Researcher: The target is the 4Fe-4S ferredoxin iron-sulfur binding domain-containing protein from Desulfotomaculum nigrificans.
Target sequence: MSKFILFQDEKKCISCRSCQVQCKVNKGLGVGPKPNQIIEVGPVEVNGRLKANYVFLSCFHCDNPWCIAACPNGAIQKREEDGVIFIDQDRCAGCKSCIMACPWSAPQWDARKGKAVKCDLCKDRIDAGLKPACVTACPTNSLRLVRTEDLPDTKRVRFVRELVARGVS
Starting antibody Fv, our first template, each chain numbered sequentially: VH: QVQLQQSGAELMNPGASVKISCKSTGYTSRIYLIEWVKQRPGHGLEWMGEIVPFLNLKNHNEKFKGKAIFTADASSNTAYMELSSLTSEDSAVYYCARQPVGSYATFAYWGQGTLVTVSA VL: DVLMTQTPLSLPVSLGDQASISCRSSQTVENKYGYNLLEWYLQKPGQSPKLLIYKGSDRLSGVPDRVSGSGSGTDFTLKISRVEAEDLGVYYCFQGESPPFTFGGGTKLEIK

Folding the sequences together gives this model.
């Protein structure tokens, strides 16, 4: 099953947060909701030097999405062709159940519209042959849109293990 | 605390398949990995692989690829390992285990173990 | 695969003695954040293994002070300052950095 995911090469990330800003601009979001975030890990001492790492966190577009199960209006849907999970804004009643159901609270609250918003991998852009706004905004090419068959499961499992180790539950 | 409860001991014929369950109970998060570990009598411990149930991601020790199949039912907090084409070398105690939240440890919570005996 | 070599294989002691167990890995077990992903487990007969030490030196809550881990990179040591009856069993080191994750061969701590 071919599925899109966002991949971060952490070594290239400079913590500029252009990915956060361009995502919000592309979705017309004001202050508050952040469909993606850069999280600082550290600093730790490595060979006598302090080192911090920056982790890109957004919706995982899960195979068994809790947010879909929690939505009473069927507003959250999964695309068959690429596994993209999105919120149909017209169907969203603003109940916030998806935010509470997601382990990372990847759906965010847009108070201006009274609706949930989340990363949809910029589905309108990818359908037009363009890259997601966050990928386009990344000055070091740290972020890439890839299909799951192009990224070994070992790297994806390692990422989850590190999230659990850092206290994400 | 998280507790892991495994299915009971199995006596199997050579060439058969067996499916071992590992149910998480108590307080559990929705983000976790289940690790599988083999211990043969007179031998040490071997890591077999792992599964991330909510993403259906798997990572096998290459030694056990083709021998062990990992599955999970995330709604019931139960992971499964199926062993196929059983031989006497598969006679062992099999453990499931979980990583603790907030630490870089691998196996903080252990199941009680499932003895699989493959008869001659 | 990362080979984990434990010594000794058997360690007879009297109660109250200091015990020391060595674990050497064939390559570094340090992760990208600088943590040594080296763990120590104790298994008593008929029981599941029990985590004692992680990150080379961090004790799990409930593990007494007399049990300590040290080392870095490829060379690690578990020490028990005054052995008690509850410390008897088989100790395993484990690396969690490079799949396939691997255990040492075990060290049996037993009464002389």
């Amino acid at each position: 099953m071919s599925k899109f995911i966002l991949f971060q090469d952490e070594k290239k990330c400079i913590s500029c947060r252009s990915c956060q800003v361009q995502c919000k601009v592309n979705k017309g979001l004001g202050v508050g909701p952040k469909p993606n975030q850069i999280i600082e890990v550290g600093p730790v001492e490595v060979n006598g030097r302090l080192k911090a790492n920056y982790v890109f966190l957004s919706c995982f577009h899960c195979d068994n999405p809790w947010c879909i199960a929690a939505c009473p209006n069927g507003a959250i849907q999964k695309r068959e062709e690429d596994g993209v999970i999105f919120i149909d804004q017209d169907r969203c009643a603003g109940c916030k159940s998806c935010i509470m159901a997601c382990p990372w609270s990847a759906p965010q609250w847009d108070a201006r519209k009274g609706k949930a918003v989340k990363c949809d991998l910029c589905k309108d852009r990818i359908d037009a042959g363009l890259k997601p706004a966050c990928v386009t905004a990344c000055p070091t090419n740290s972020l890439r849109l890839v299909r799951t068959e192009d990224l070994p499961d070992t790297k994806r499992v390692r990422f989850v293990r590190e999230l659990v180790a850092r206290g994400v539950s | 605390q998280v507790q892991l409860q495994q299915s009971g001991a199995e006596l199997m014929n050579p060439g058969a398949s067996v499916k071992i369950s590992c149910k998480s109970t108590g307080y559990t998060s929705r983000i976790y990995l289940i690790e599988w570990v083999k211990q043969r009598p007179g031998h040490g411990l071997e890591w077999m692989g792992e599964i991330v149930p909510f993403l259906n991601l798997k990572n096998h020790n290459e030694k056990f690829k083709g021998k062990a199949i990992f599955t999970a039912d995330a709604s019931s907090n139960t992971a499964y390992m199926e062993l196929s084409s059983l031989t006497s070398e598969d006679s062992a105690v099999y453990y499931c285990a979980r990583q603790p939240v907030g630490s870089y440890a691998t196996f903080a919570y252990w199941g009680q173990g499932t003895l699989v005996t493959v008869s001659a | 695969d990362v080979l984990m070599t434990q010594t000794p294989l058997s360690l007879p002691v009297s109660l109250g003695d200091q015990a020391s167990i060595s674990c050497r890995s064939s390559q570094t077990v340090e992760n990208k954040y600088g943590y040594n992903l080296l763990e120590w487990y104790l298994q008593k007969p008929g029981q599941s293994p029990k985590l004692l030490i992680y990150k080379g030196s961090d004790r799990l809550s409930g593990v007494p002070d007399r049990v300590s881990g040290s080392g870095s990179g490829t060379d690690f040591t578990l020490k028990i300052s005054r052995v008690e009856a509850e410390d008897l069993g088989v100790y395993y080191c484990f690396q969690g950095e490079s799949p396939p994750f691997t255990f040492g061969g075990g060290t049996k701590l037993e009464i002389k």
The structures and effects discussed here are all what a structure prediction model expects, and real binding may differ.

Researcher: The first mutant combines three substitutions: heavy-chain I to F at position 31, heavy-chain E to Q at position 35 and light-chain E to Y at position 97. In CDR-H1, I31 packs against the target's P103, W104, V168 and S169, while E35 forms a salt bridge with its R161. In CDR-L3, E97 pairs with target R158. What happens?

Modeller: The trio is predicted to be tolerated, with no real change, so the template stays. F31 spreads over target F60, P103, W104, V160, L163, V164 and V168, but Q35 and Y97 hold no steady contact. The larger aromatic surface may offset the two lost salt bridges.

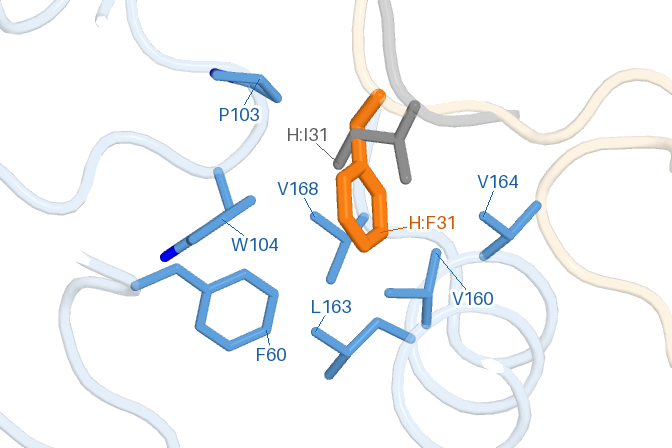
Heavy-chain I31F, with the old side chain in gray, the new one in orange and target residues F60, P103, W104, V160, L163, V164 and V168 in blue. In every panel, a dashed line is a polar contact in that particular model; only those that persist from model to model count as bonds in the text.

Researcher: Next, on the same template: heavy-chain R to P at position 30, heavy-chain L to H at position 55 and light-chain Y to I at position 33. R30 packs on target W66 and P103 and hydrogen-bonds to the backbone of M100 and A101. L55, in CDR-H2, sits against F60 and C62. Y33, in CDR-L1, hydrogen-bonds to E10 and R166 and packs on N53 and R166.

Modeller: Computed binding goes down, and the template is kept. The model finds no dependable arrangement for this mutant, so its new contacts can't be described. One likely factor is that isoleucine's side chain cannot make the hydrogen bonds Y33 made, though the three effects are not separated.

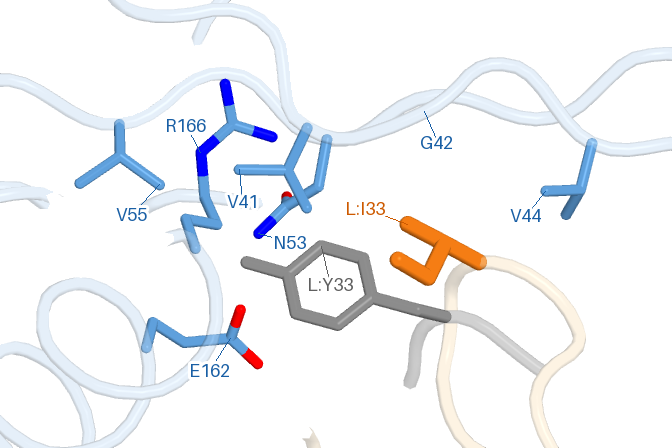
Light-chain Y33I, with target residues V41, G42, V44, N53, V55, E162 and R166.

Researcher: What about heavy-chain V to L at position 101, light-chain E to G at position 97 and light-chain F to Y at position 101? Heavy-chain V101, in CDR-H3, packs on target G167 and S169. Light-chain E97 has its salt bridge with R158, and light-chain F101 lies against R161.

Modeller: Predicted affinity barely moves, so nothing is carried forward. Heavy-chain L101 keeps both contacts and adds V164, and light-chain Y101 still packs on R161. G97 loses touch with the target. Keeping a hydrophobic residue in CDR-H3 and an aromatic ring in CDR-L3 probably helps the mutant absorb that loss.

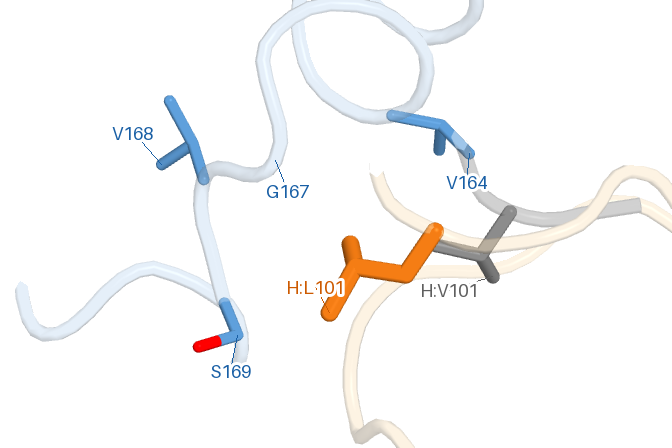
Heavy-chain V101L, with target residues V164, G167, V168 and S169.

Researcher: Now heavy-chain E to W at position 50, heavy-chain G to L at position 102 and light-chain Y to Q at position 33. E50 makes a salt bridge with target R161 and packs on V157. G102 shares a backbone-to-backbone hydrogen bond with V164, and Y33 has the E10, N53 and R166 contacts described earlier.

Modeller: This mutant is predicted to destabilize the complex severely, and the template remains in place. No reliable interface emerges. Tryptophan has no negative charge to pair with R161, which may be part of the problem, but the individual contributions remain unknown.

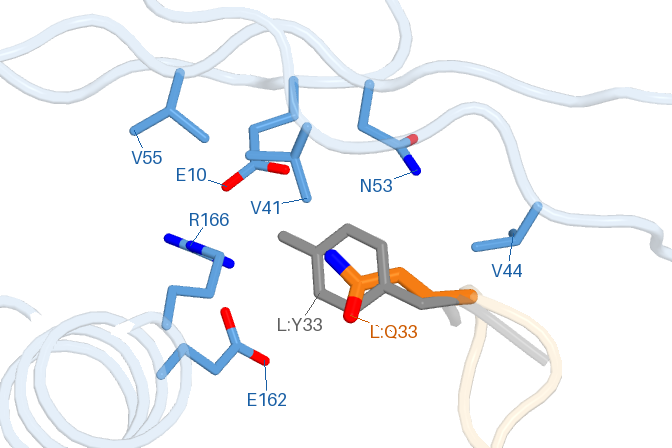
Light-chain Y33Q laid onto the earlier design's pose, with target residues E10, V41, V44, N53, V55, E162 and R166.

Researcher: Consider three tryptophans in the heavy chain: L to W at position 33, E to W at position 35 and L to W at position 55. L33 packs on target V160 and R161, E35 is salt-bridged to R161, and L55 covers F60 and C62.

Modeller: Predicted affinity falls sharply, and the template is unchanged. The model cannot place the mutant with confidence. Three bulky side chains are probably too much for this surface to accommodate together, though the result does not say which one matters most.

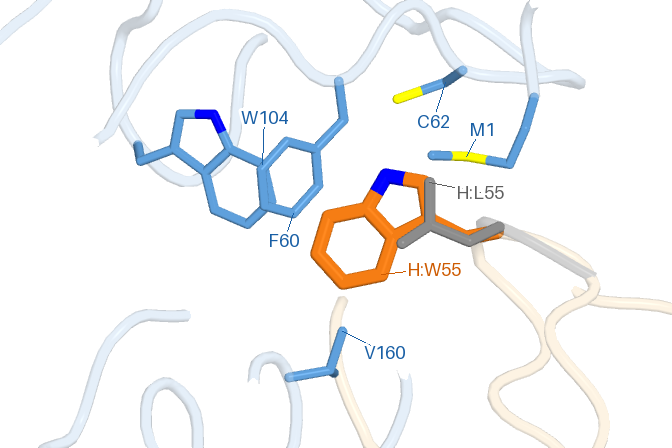
Heavy-chain L55W, with target residues M1, F60, C62, W104 and V160.

Researcher: The next mutant carries heavy-chain L to Y at position 55, heavy-chain S to Y at position 103 and light-chain Y to L at position 33. L55 packs on target F60 and C62, S103 has a backbone-to-backbone hydrogen bond with A165, and Y33 bonds to E10 and R166.

Modeller: The combination is predicted to be damaging, so the template holds. Its binding arrangement is uncertain. As an inference, leucine at light-chain position 33 gives up the side-chain hydrogen bonding that tyrosine offers, but either heavy-chain substitution could also contribute.

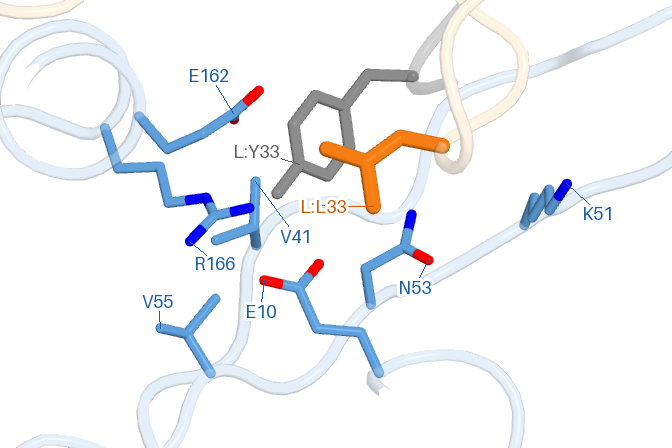
Light-chain Y33L, with target residues E10, V41, K51, N53, V55, E162 and R166.

Researcher: And three substitutions within CDR-H2: L to F at position 55, L to I at position 57 and N to D at position 59? L55 touches target F60 and C62, L57 packs on R156 and V157, and N59 packs on T154 and V157.

Modeller: The set is predicted to be tolerated, with no meaningful gain, and is not adopted. F55 keeps F60 and C62 and adds W104 and V160. I57 retains its contacts, while D59 adds a hydrogen bond to T154. Neighboring F54, however, loses C62 and W104. Hydrophobic character survives at positions 55 and 57, which may explain the steadiness.

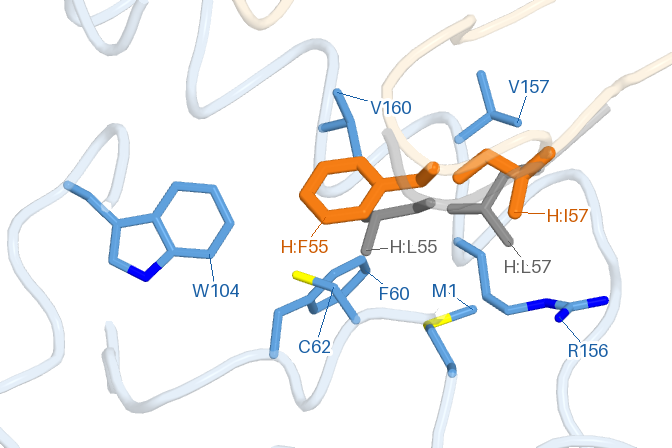
Heavy-chain L55F and L57I, with target residues M1, F60, C62, W104, R156, V157 and V160.

Researcher: Then heavy-chain Y to K at position 32, heavy-chain L to N at position 55 and light-chain Y to L at position 35. Y32 has no steady contact, L55 packs on target F60 and C62, and light-chain Y35 packs on V44.

Modeller: Computed binding goes up by a large margin, and all three substitutions enter the template. K32 packs on P103, W104 and V164, while N55 makes only slight contacts and light-chain L35 none that last. The backbones of P53 and F54 gain hydrogen bonds to N64, though I31 loses several contacts. Lysine's long side chain may help by reaching a surface that Y32 left unused, but its effect is not isolated.

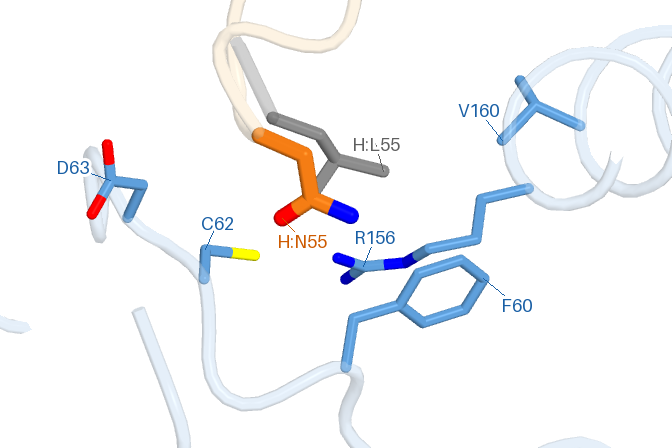
Heavy-chain L55N, with target residues F60, C62, D63, R156 and V160.

Researcher: On that new template, try heavy-chain L to S at position 33, light-chain G to R at position 34 and light-chain F to H at position 101. L33 and F101 both pack on target R161, and G34 lies loosely near V46.

Modeller: The mutant is predicted to destabilize the complex strongly, so the template stays put. No trustworthy pose results. Serine is smaller and more polar than leucine, so poorer packing against R161 is a plausible cause, with the two light-chain changes as possible contributors.

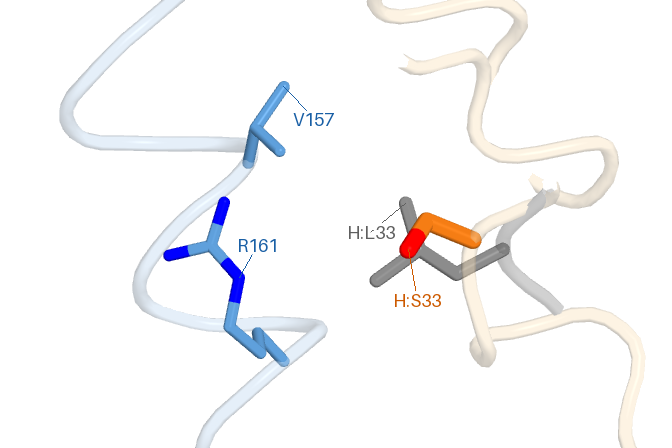
Heavy-chain L33S laid onto the earlier design's pose, with target residues V157 and R161.

Researcher: What follows from heavy-chain L to W at position 57, heavy-chain S to H at position 103 and light-chain P to Q at position 99? L57 packs on target D153 and R156, S103 has its backbone bond with A165, and P99 is only lightly in contact with R158.

Modeller: Predicted affinity decreases greatly, and none of these is kept. The model gives no clear binding arrangement. Tryptophan is much larger than leucine and may not fit at position 57, but the group result cannot confirm that.

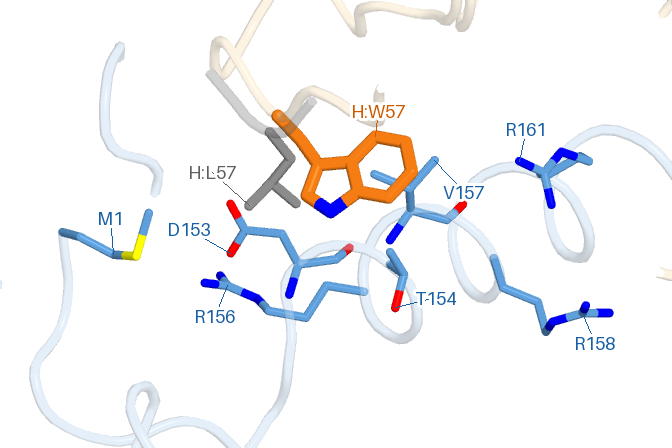
Heavy-chain L57W laid onto the earlier design's pose, with target residues M1, D153, T154, R156, V157, R158 and R161.

Researcher: Next come three CDR-H3 substitutions: P to A at position 100, V to T at position 101 and S to T at position 103. P100 lies lightly against target V164, V101 packs on G167, and S103 keeps its backbone bond with A165.

Modeller: Together they are predicted to be advantageous, and all three join the template. A100, T101 and T103 preserve the contacts of the residues they replace. Elsewhere, F54 gains a backbone-to-backbone hydrogen bond with D63, and Q99 now packs on R161. The contacts at the substituted positions do not explain the improvement.

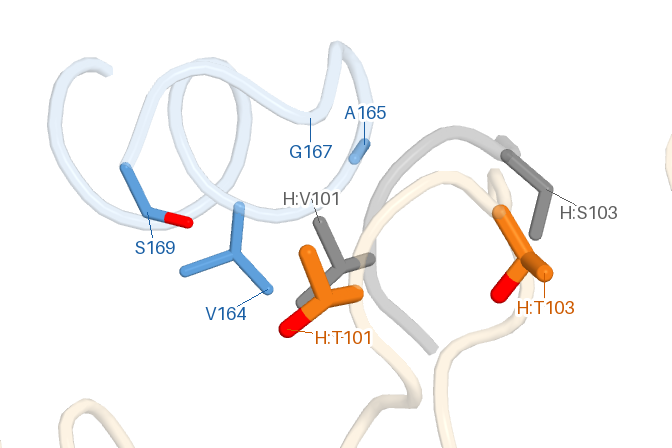
Heavy-chain V101T and S103T, with target residues V164, A165, G167 and S169.

Researcher: From there, the heavy chain takes N to L at position 55, Q to M at position 99 and G to N at position 102. N55 has only slight contacts with target M1, F60, C62 and D63. Q99 hydrogen-bonds to the backbone of R161 and packs on R161 and V164, while G102 has a backbone bond with V164.

Modeller: Predicted affinity rises, and the three substitutions become part of the template. L55 packs on F60 and C62. M99 gives up the hydrogen bond but packs on R161, V164 and A165. N102 has backbone bonds with V164 and A165 and packs on R166 and G167. The side chains of K32 and T101 also gain hydrogen bonds to the backbone of P103 and V164, respectively. Greater hydrophobic contact from L55 and M99 is a reasonable partial explanation.

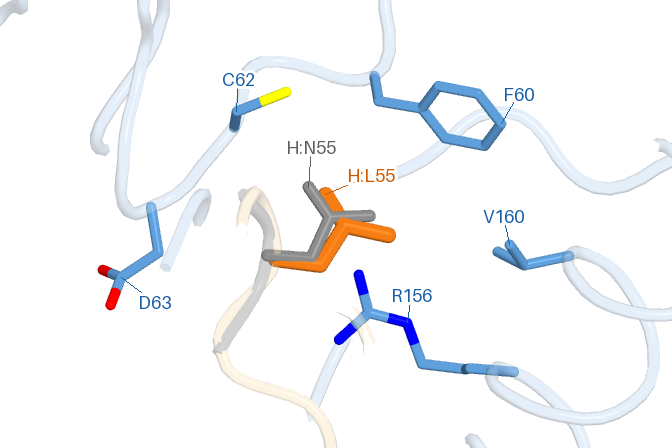
Heavy-chain N55L, with target residues F60, C62, D63, R156 and V160.

Researcher: Now heavy-chain R to L at position 30, K to V at position 32 and T to L at position 103. R30 packs on target W66. K32 packs on P103, W104 and V164 and bonds to the P103 backbone. T103 has the A165 backbone bond.

Modeller: Computed binding stays level, so the template does not change. L30 has only a faint contact with A101, and V32 keeps P103 alone. L103 retains the backbone bond, and light-chain Y33 adds packing on E162. Several contacts disappear without a predicted penalty, and the contact changes do not clearly show why.

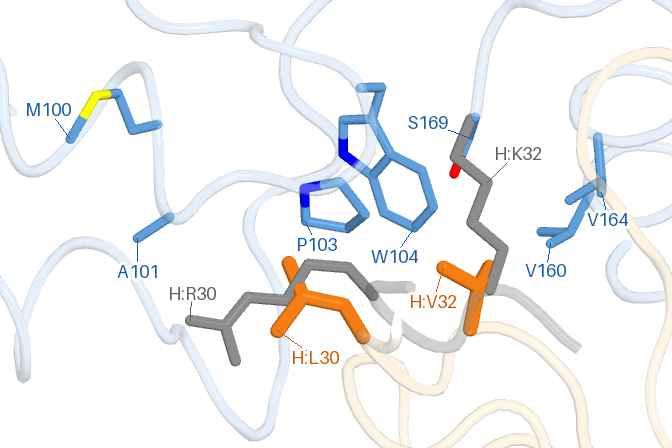
Heavy-chain K32V and R30L, with target residues M100, A101, P103, W104, V160, V164 and S169.

Researcher: The last mutant has heavy-chain K to S at position 32, L to D at position 57 and N to A at position 59. K32 has the contacts just described, L57 packs on target M1, D153 and R156, and N59 packs on V157.

Modeller: This one is predicted to be heavily damaging, and the template survives intact. S32 has no steady contact. D57 forms a salt bridge with R156 but no longer packs on M1 or D153, while A59 touches T154 and V157. Replacing hydrophobic L57 with a charged residue near D153 may cost more than the new salt bridge returns, though S32 could share the blame.

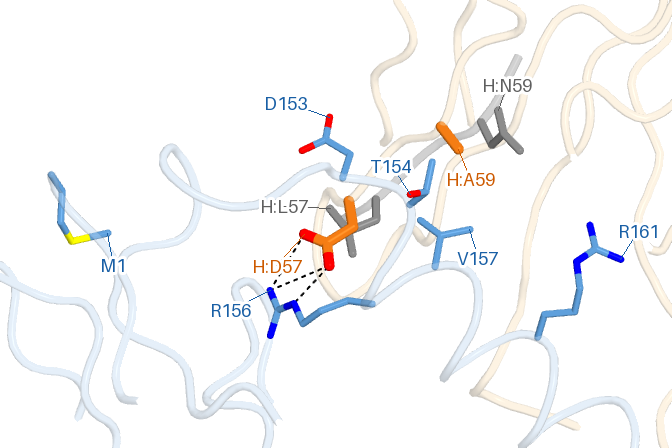
Heavy-chain L57D and N59A, with target residues M1, D153, T154, R156, V157 and R161.

Researcher: So which design finishes on top?

Modeller: The template that gained L55, M99 and N102 is the overall best, with a large predicted improvement over the start. It differs by heavy-chain K32, M99, A100, T101, N102 and T103 and light-chain L35; heavy-chain position 55 is back to its original leucine.
Final design: VH: QVQLQQSGAELMNPGASVKISCKSTGYTSRIKLIEWVKQRPGHGLEWMGEIVPFLNLKNHNEKFKGKAIFTADASSNTAYMELSSLTSEDSAVYYCARMATNTYATFAYWGQGTLVTVSA VL: DVLMTQTPLSLPVSLGDQASISCRSSQTVENKYGLNLLEWYLQKPGQSPKLLIYKGSDRLSGVPDRVSGSGSGTDFTLKISRVEAEDLGVYYCFQGESPPFTFGGGTKLEIK

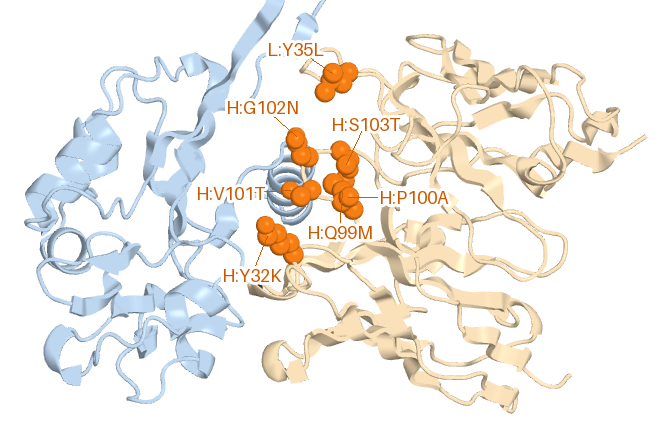
The whole final complex, with the target in pale blue, the binder in pale orange and side chains that differ from the start as orange spheres.

Researcher: What does this target want from a binder?

Modeller: The predictions favor a heavy chain that carries most of the interface. In CDR-H2, position 55 suits a hydrophobic side chain against target F60 and C62: L and F both fare acceptably, N appears in one improved mutant, and H, Y and W appear only in losing groups. Position 57 favors L or I over W or D, and E50 is worth keeping for its salt bridge with R161. In CDR-H1, L33 looks valuable for packing. K32 accompanies the largest gain, yet V is tolerated there, so lysine is not strictly required.

In CDR-H3, M99 offers hydrophobic contact, while T101, N102 and T103 accompany gains alongside backbone bonding to V164 and A165. Large aromatic residues at position 103 are best avoided. On the light chain, keep Y33, which can both pack and hydrogen-bond, and an aromatic F or Y at position 101. E97 pairs with R158, but its loss is tolerated twice. Most of these lessons come from grouped substitutions, so testing them singly would show which ones truly matter.